Nanobody substitutions against a STAS domain, one step at a time

The target was a STAS domain-containing protein from Desulfobacteraceae, and the binder was a nanobody of 112 residues.

Target sequence: MEIIQENTKGVEIFSVKGSLDSNTSTEFETRIYAALESGQRKLILNLEDLEYISSAGIRVMLKTTKDLKRMEGTVVLCALQDYVKEVFDIAGFDGYLNIEKSLEEAMVKI
Starting nanobody: EVQLVESGGGLVQAGGSLRLSCVASGIKNSQALQAWYRQPPGNERDWVATILDDIIPYADSVKGRFTVSRDNAKNTLYLQMNSLEPEDTATYYCWDLKRPIWGQGTLVTVSS

Structure prediction before any mutation:
Amino acid sequence: MEIIQENTKGVEIFSVKGSLDSNTSTEFETRIYAALESGQRKLILNLEDLEYISSAGIRVMLKTTKDLKRMEGTVVLCALQDYVKEVFDIAGFDGYLNIEKSLEEAMVKI
Amino acid sequence: EVQLVESGGGLVQAGGSLRLSCVASGIKNSQALQAWYRQPPGNERDWVATILDDIIPYADSVKGRFTVSRDNAKNTLYLQMNSLEPEDTATYYCWDLKRPIWGQGTLVTVSS
Repeated sequence: MEIIQENTKGVEIFSVKGSLDSNTSTEFETRIYAALESGQRKLILNLEDLEYISSAGIRVMLKTTKDLKRMEGTVVLCALQDYVKEVFDIAGFDGYLNIEKSLEEAMVKI
Repeated sequence: EVQLVESGGGLVQAGGSLRLSCVASGIKNSQALQAWYRQPPGNERDWVATILDDIIPYADSVKGRFTVSRDNAKNTLYLQMNSLEPEDTATYYCWDLKRPIWGQGTLVTVSS
């Protein structure tokens, strides 16, 4: 798993490559919450290169969404690959998570 | 072999309550992502709620009336349905991501 983190116009963008399993999801969560502790409130999770996600990875995304709503911030997920999108569709997350087709669309919405 | 069995459905008057159960056999302790769906007569299957640990999102139509819980020692997922309305009439299904299969469903009929 590789995570590239950058800030563009006050938006913290996390680009995740590879797999989010039990081990890698812990590192991902740590980096997200470090950004929240530093005051970031607008996050994009660019999942273009994410090929696999476990329940642990999904949990991080659900918790981040909930916590940012409470902090009056926003997280947007984008560019889901087919397998990951199918998991989210079956689990019924369309109405809970902010999901956009591409990074460009996520930047517009946020 | 893994099997999901829903139970607890039946006929109830509007305003009533029912508790549905989903028992998983062949899996001992599930901590995976699980969900409840329902299929109203003549319609497609609709998402009701999902449970992942302590995170339990609900569909807006059931929020505040339905509660999901889980007893991992019994491999059982529950759906407590309160303040039932005729629009809640459906066959209710459970689903588990770790073994992505559907159960047979349990019919809930809410009369006015």

Everything that follows was computed, not measured: a model supplied the structures, and its own appraisal of each interface supplied the outcomes. Residues are numbered sequentially along each chain, so the nanobody numbers do not follow an antibody scheme.

The first step was Pro57 to Thr, in CDR2 of the nanobody. In the starting design, the proline rested against the target's Tyr96. The substitution left predicted affinity about where it was, so the starting design remained the current lead. Thr57 was modelled against the target's Phe93 instead of Tyr96, and the nanobody's Thr50 picked up a contact with the target's Ala91. One aromatic neighbor had been exchanged for another, which may be why so little changed.

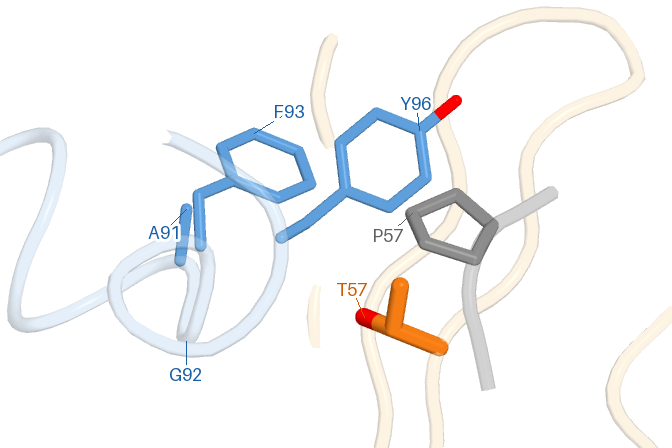
Pro57 to Thr in close-up, with the old side chain in gray, the new one in orange and the target's Ala91, Gly92, Phe93 and Tyr96 in blue. The close-ups each come from a single predicted structure, whose polar contacts are dashed; the text follows the consensus of the predictions, so the two can differ.

The second step also fell in CDR2: Asp53 to Asn. The aspartate formed a salt bridge with Arg59 of the target. With asparagine there, the nanobody was expected to be a weaker binder, by a plain margin, and the lead stayed put. The model could not place the variant with confidence, so its new contacts are unknown. The likely reason is charge: asparagine is close to aspartate in size but neutral, and cannot form a salt bridge with an arginine.

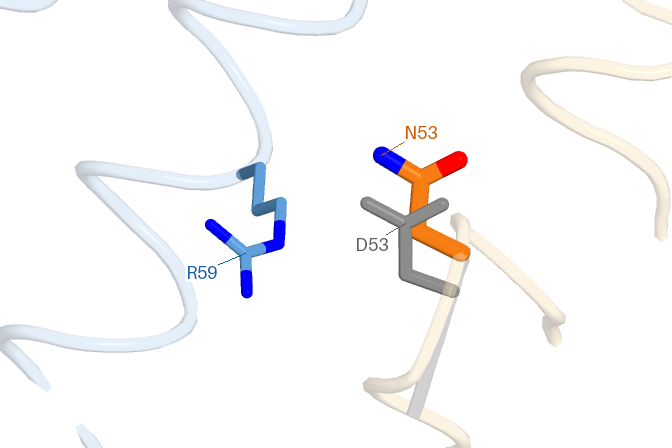
Asp53 to Asn, shown with the target's Arg59.

Step three carried two substitutions together, Gln31 to Gly in CDR1 and Pro100 to Asn in CDR3. Neither old residue had a lasting contact with the target. The pair brought a plain predicted gain and became the current lead. Gly31 now made a hydrogen bond from its own backbone to the target's Arg59, while Asn100 still touched nothing consistently. That new bond may have helped, but the two changes were never tested apart, so the credit cannot be divided.

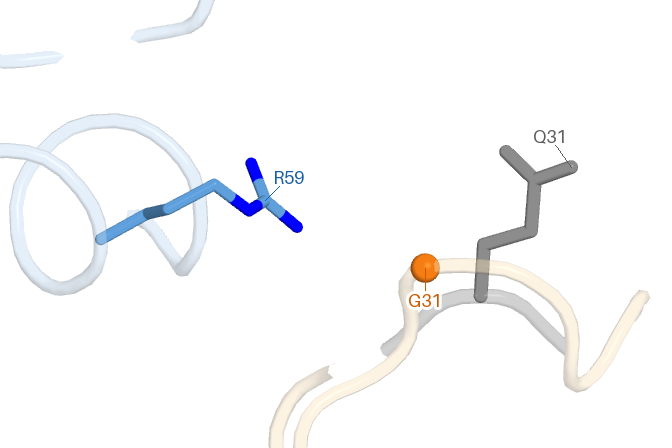
Gln31 to Gly in close-up, with the target's Arg59.

Next came Leu33 to Gln, in CDR1. The leucine sat against three apolar residues of the target: Ile58, Ala91 and Phe93. Predicted affinity was far lower with glutamine, and the lead was kept. No reliable placement came out of the model for this variant. Glutamine is polar, and putting it among apolar neighbors probably cost more than it could return.

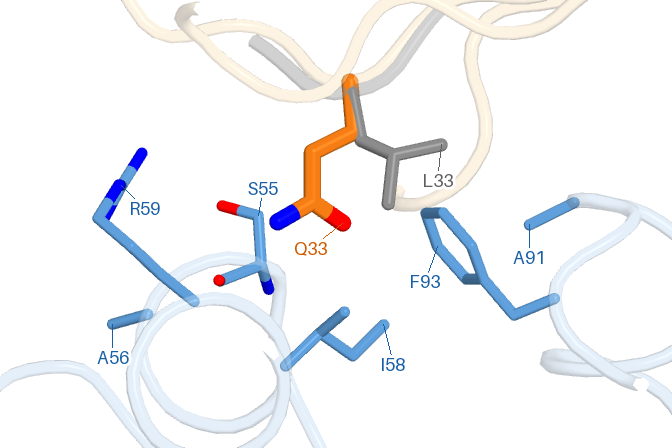
Leu33 to Gln, laid onto the earlier design's pose, near the target's Ser55, Ala56, Ile58, Arg59, Ala91 and Phe93.

The fifth step was Ile55 to Lys, in CDR2. In the lead, this isoleucine packed against Leu62 and Tyr96 of the target. The result was a large predicted loss, and the substitution was dropped. Here too the model gave no trustworthy position for the new side chain. A plausible reading is that lysine brought a positive charge to a place where an apolar side chain had been resting on largely apolar surface.

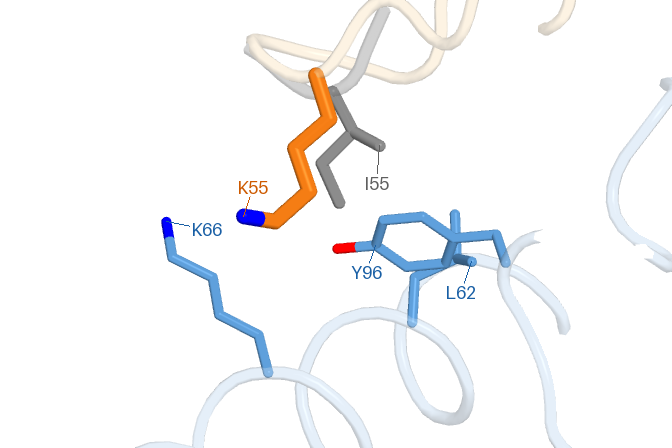
Ile55 to Lys, laid onto the earlier design's pose, with the target's Leu62, Lys66 and Tyr96.

Step six was Thr50 to Ile, also in CDR2. The threonine's side chain hydrogen-bonded to the backbone of the target's Ala91, and it also packed against Ala91 and Phe93. With isoleucine, the design was expected to be a much weaker binder, so the lead held. Its pose was too uncertain to read contacts from. Isoleucine is not much larger than threonine, but it has no hydroxyl, so the hydrogen bond could not be kept; that is the likeliest cost.

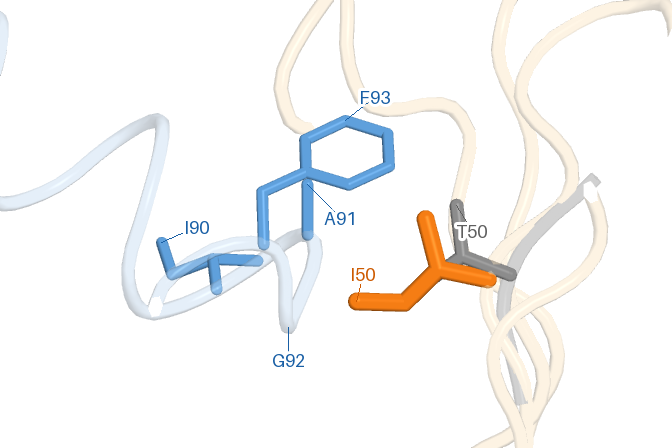
Thr50 to Ile, laid onto the earlier design's pose, with the target's Ile90, Ala91, Gly92 and Phe93.

Two substitutions arrived together in step seven: Gly31 to Asn in CDR1 and Leu52 to Glu in CDR2. Gly31 gave the backbone hydrogen bond to the target's Arg59, and Leu52 lay against the target's Ile58 and Arg59. Predicted affinity dropped sharply, and neither change was carried forward. The model was unsure where either new residue went. Glutamate might have been expected to suit a nearby arginine, but any such attraction evidently did not rescue the pair. Which change did the greater harm cannot be told from this step.

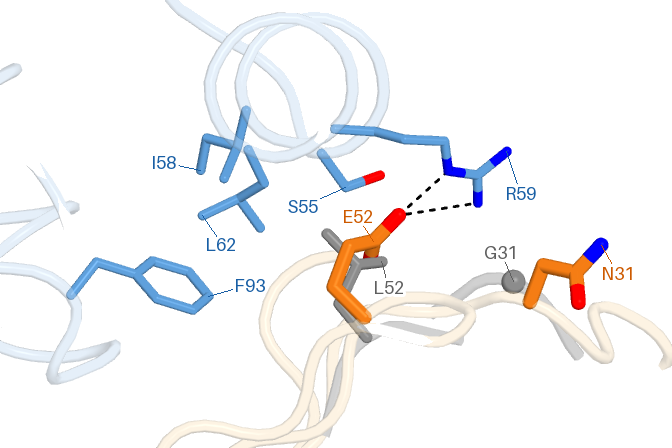
Leu52 to Glu and Gly31 to Asn, with the target's Ser55, Ile58, Arg59, Leu62 and Phe93.

Step eight returned to position 50 with Thr50 to Arg. The lead's threonine still held its hydrogen bond to the backbone of Ala91 and its packing on Ala91 and Phe93. Arginine there produced a large predicted loss, leaving the lead unchanged. The variant could not be placed confidently. Arginine can form hydrogen bonds, so size and charge are the more probable trouble: it is far longer than threonine and positively charged.

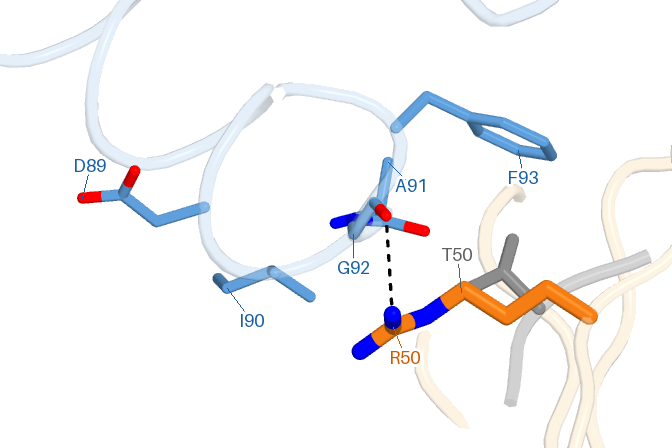
Thr50 to Arg, with the target's Asp89, Ile90, Ala91, Gly92 and Phe93.

Then came Leu52 to Thr, this time a single substitution in CDR2. The leucine was packed on the target's Ile58 and Arg59. The threonine version was expected to bind more weakly, a plain loss rather than a large one, and it was not kept. The new contacts were again unresolved. Threonine is smaller and more polar than leucine, so it probably offered less apolar surface to the target's helix.

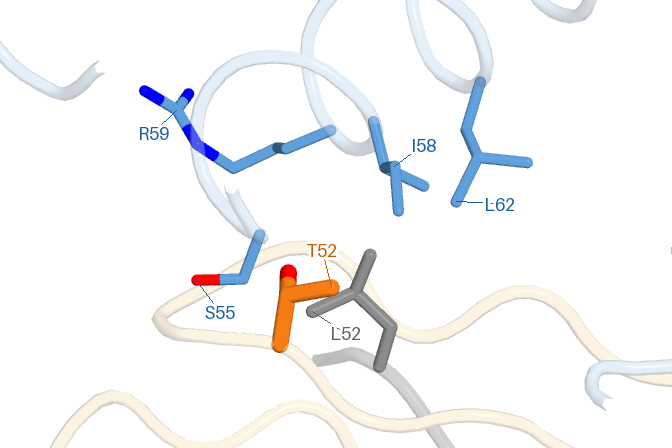
Leu52 to Thr, with the target's Ser55, Ile58, Arg59 and Leu62.

Step ten paired Gly31 to Arg in CDR1 with Asp53 to Pro in CDR2. Both old residues engaged the target's Arg59, Gly31 through a backbone hydrogen bond and Asp53 through packing and a salt bridge. The pair was expected to be a far weaker binder, and the lead stayed as it was. Neither replacement had a dependable modelled position. Proline has no charge to offer Arg59, and an arginine at 31 would add positive charge near another positive residue. Either could have hurt, and the step does not separate them.

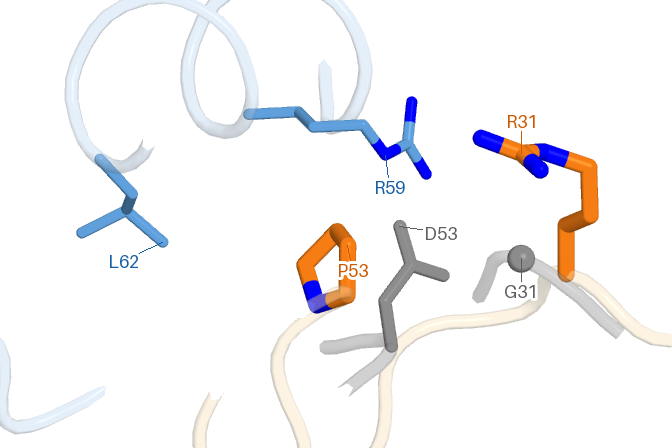
Asp53 to Pro and Gly31 to Arg, laid onto the earlier design's pose, with the target's Arg59 and Leu62.

The eleventh step moved to CDR3, with Leu97 to Val. The leucine packed against Ser55 and Val87 of the target. Predicted affinity was plainly lower, and the leucine was retained. Val97 made only marginal contact with Val87, and the nanobody's Leu33 lost its packing on Ile58. Lys98 did gain a side-chain hydrogen bond to the backbone of the target's Ile53, but that did not make up the difference. Valine is the shorter side chain, which fits the thinner contact.

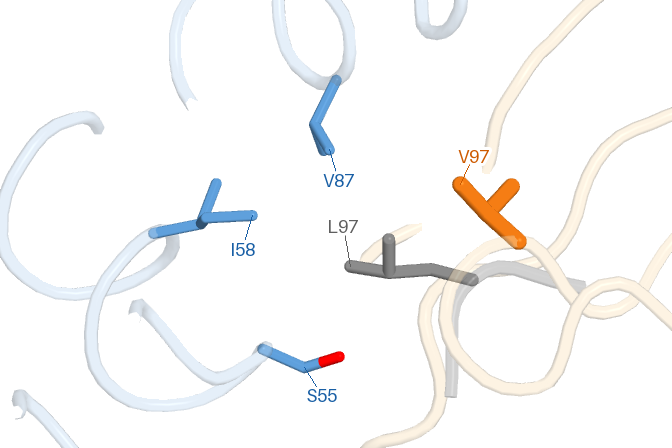
Leu97 to Val, with the target's Ser55, Ile58 and Val87.

Step twelve was Pro57 to Leu in CDR2. In the lead, the proline lay against the target's Phe93. This substitution brought a plain predicted gain and became the current lead. Leu57 packed on both Phe93 and Tyr96, and Leu52 added a contact with Ser55. There were losses too: Gly31's hydrogen bond to Arg59, Thr50's packing on Phe93, and a salt bridge between the nanobody's Asp54 and the target's Lys66. Leucine's larger apolar side chain, set against two aromatic residues, may have outweighed them.

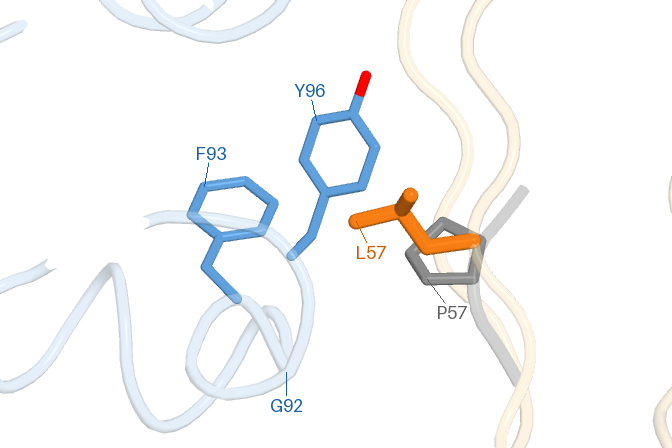
Pro57 to Leu, with the target's Gly92, Phe93 and Tyr96.

Step thirteen was Thr50 to Asp. In the new lead, Thr50 kept its hydrogen bond to the backbone of Ala91 and its packing on that residue. Aspartate gave a large predicted loss and went no further. The model settled on no clear pose. Aspartate is similar to threonine in size, so its negative charge is the likelier problem.

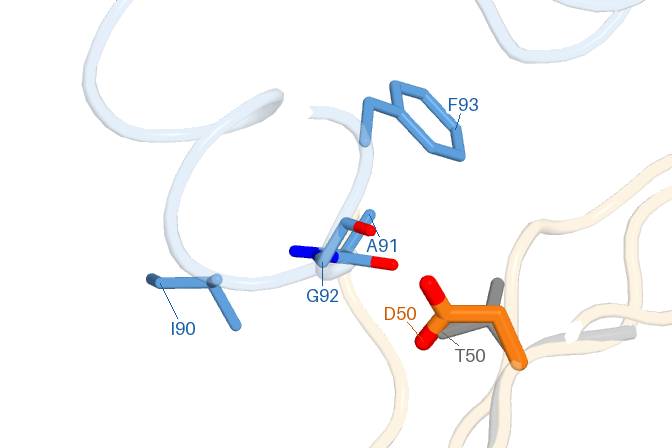
Thr50 to Asp, laid onto the earlier design's pose, with the target's Ile90, Ala91, Gly92 and Phe93.

The same position came up again in step fourteen, as Thr50 to Leu. What stood to change was the same hydrogen bond and the same packing on the target's Ala91. The leucine variant was expected to be a much weaker binder, and the threonine remained. Its contacts could not be assigned. Leucine is bulkier than threonine and cannot make the side-chain hydrogen bond, and either trait could account for the drop.

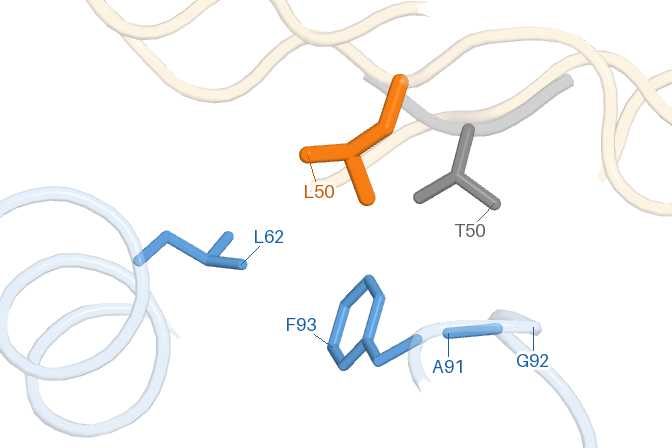
Thr50 to Leu, with the target's Leu62, Ala91, Gly92 and Phe93.

Step fifteen was Thr50 to Gln, with the same contacts to Ala91 at stake. Predicted affinity again fell by a large margin, and the lead was unchanged. This time a contact was visible: Gln50 packed on the target's Phe93, while the hydrogen bond to Ala91 was gone. Glutamine is polar enough to form such a bond, so its extra length is the more likely obstacle.

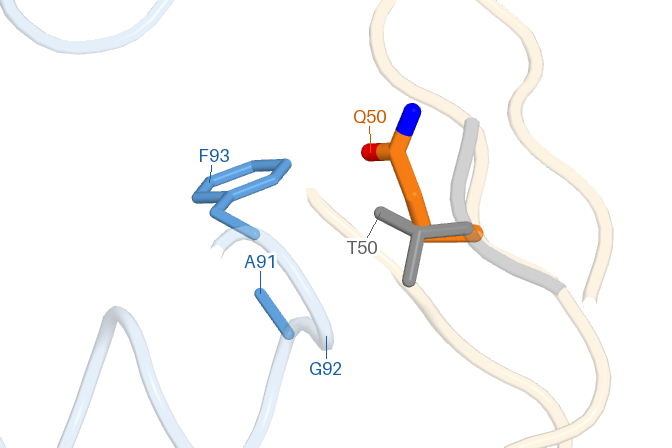
Thr50 to Gln, with the target's Ala91, Gly92 and Phe93.

Step sixteen was Asn29 to Leu, in CDR1. The asparagine had no lasting contact with the target. The design with leucine was expected to be a plainly stronger binder, and it took over as the lead. Leu29 did not touch the target either. Nearby, a backbone hydrogen bond to the target's Ser55 passed from Gly31 to Leu33, and Thr50 lost its packing on Ala91. Those contacts do not really explain the gain.

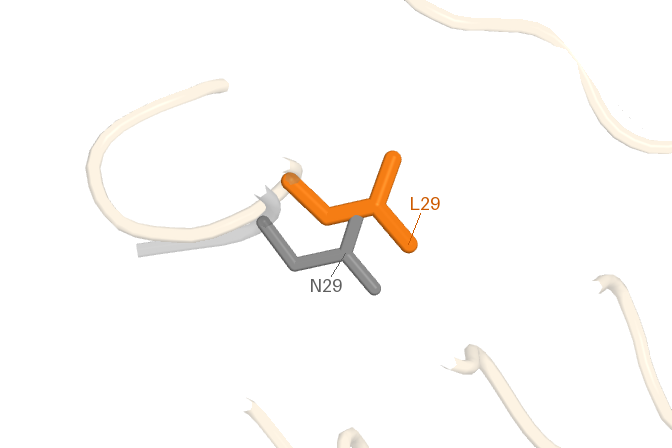
Asn29 to Leu in close-up; no target residue is close enough to be drawn.

Step seventeen was Ile55 to Phe, in CDR2. The isoleucine packed on the target's Leu62. Phenylalanine gave a plain predicted gain and was carried forward as the new lead. Phe55 reached both Leu62 and Tyr96, and Thr50 regained its packing on Ala91, though Leu52 let go of Ser55. A larger, aromatic side chain probably covered more of this apolar patch.

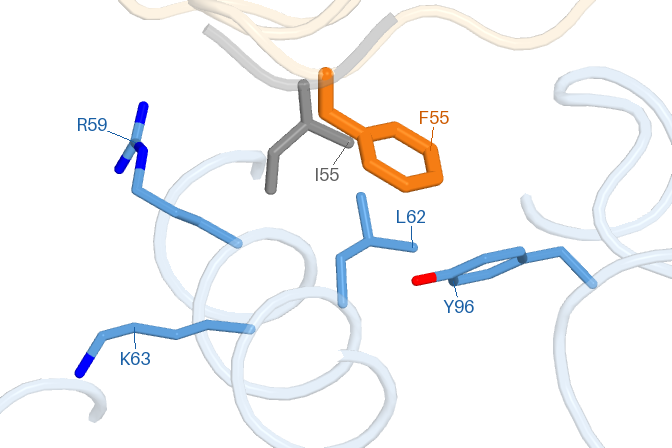
Ile55 to Phe, with the target's Arg59, Leu62, Lys63 and Tyr96.

Step eighteen was Ala32 to Val, in CDR1. The alanine made only slight contact with the target's Ser55. Predicted affinity was plainly higher with valine, which joined the lead. Val32's own contact was just as slight, and Leu33 lost its packing on Ile58 and Ala91. The listed contacts therefore leave this gain unexplained.

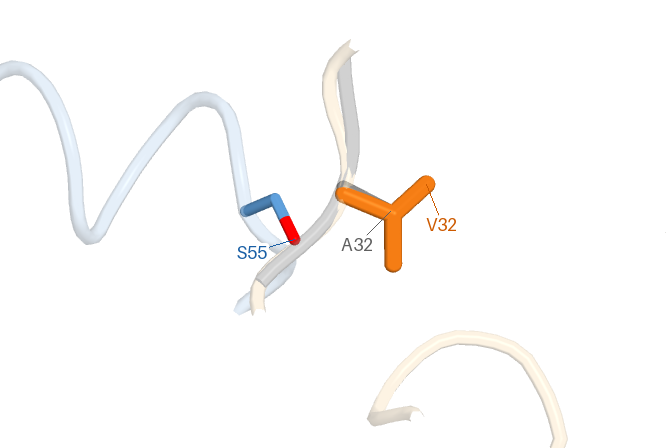
Ala32 to Val, with the target's Ser55.

Step nineteen was Asn100 to Ile, in CDR3. The asparagine barely met the target's Ile90. Isoleucine was expected to make a weaker binder, by a plain margin, and the asparagine stayed. Ile100 did pack on the target's Tyr83, but the nanobody's Trp102 lost its contact with Ile90. That exchange may have been a poor one, though the contacts alone do not settle it.

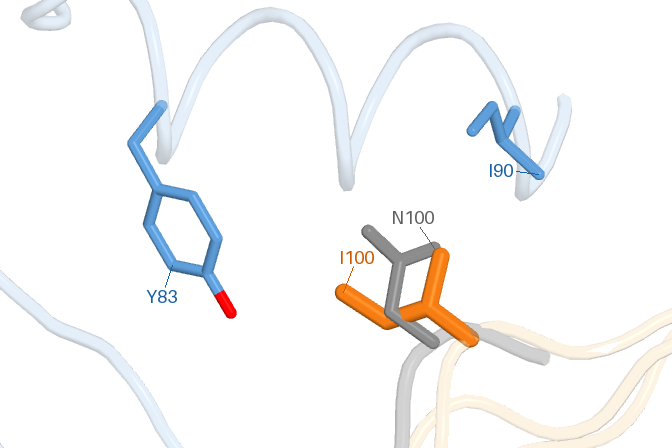
Asn100 to Ile, with the target's Tyr83 and Ile90.

That left the design from step eighteen as the best overall. It differed from the start by Asn29 to Leu, Gln31 to Gly, Ala32 to Val, Ile55 to Phe, Pro57 to Leu and Pro100 to Asn, and it was expected to be a far stronger binder than the starting nanobody.

Final nanobody: EVQLVESGGGLVQAGGSLRLSCVASGIKLSGVLQAWYRQPPGNERDWVATILDDFILYADSVKGRFTVSRDNAKNTLYLQMNSLEPEDTATYYCWDLKRNIWGQGTLVTVSS

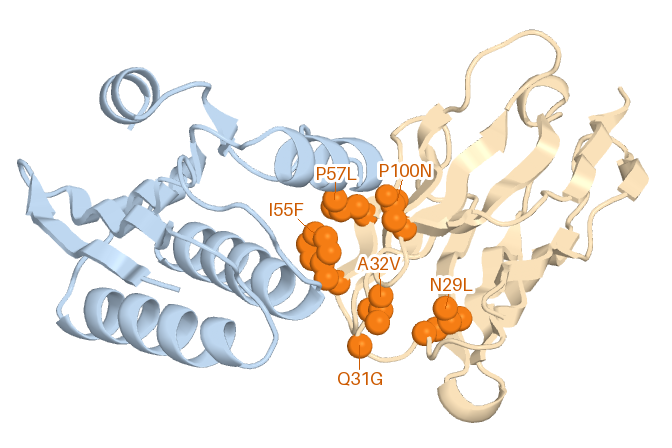
The whole final complex, with the target in pale blue, the binder in pale orange, and the side chains that differ from the start as orange spheres.

So what did the predictions favor in a binder for this target? Above all, they favored threonine at position 50, small and able to hydrogen-bond to the backbone of the target's Ala91. Isoleucine, leucine, glutamine, arginine and aspartate each brought a large predicted loss, so greasy, long and charged replacements are all best avoided there.

Around it, the target favored apolar side chains. Leucine suited position 33, beside Phe93, where glutamine did badly. Leucine also suited 52, against Ile58 and Arg59; threonine was worse, and glutamate failed in company with another change. At 97, leucine did better against Val87 than the shorter valine. Position 55 favored phenylalanine over isoleucine, against Leu62 and Tyr96, and lysine there was strongly disfavored. Position 57 favored leucine over proline, with threonine no better than proline, against Phe93 and Tyr96.

One charge mattered: aspartate at 53, paired with the target's Arg59. Neutral asparagine was worse, and proline failed alongside a second change.

Some lessons are looser. Glycine at 31 and asparagine at 100 arrived together, so their separate worth is unknown, though isoleucine at 100 was worse than asparagine. Leucine at 29 and valine at 32 helped in the predictions with little or no contact of their own. Tyr37, Trp47, Trp95 and Trp102 also lined the modelled interface, with Tyr37 and Trp47 hydrogen-bonding to the backbones of Ile90 and Ala91, but they were never varied; keeping them is the cautious choice.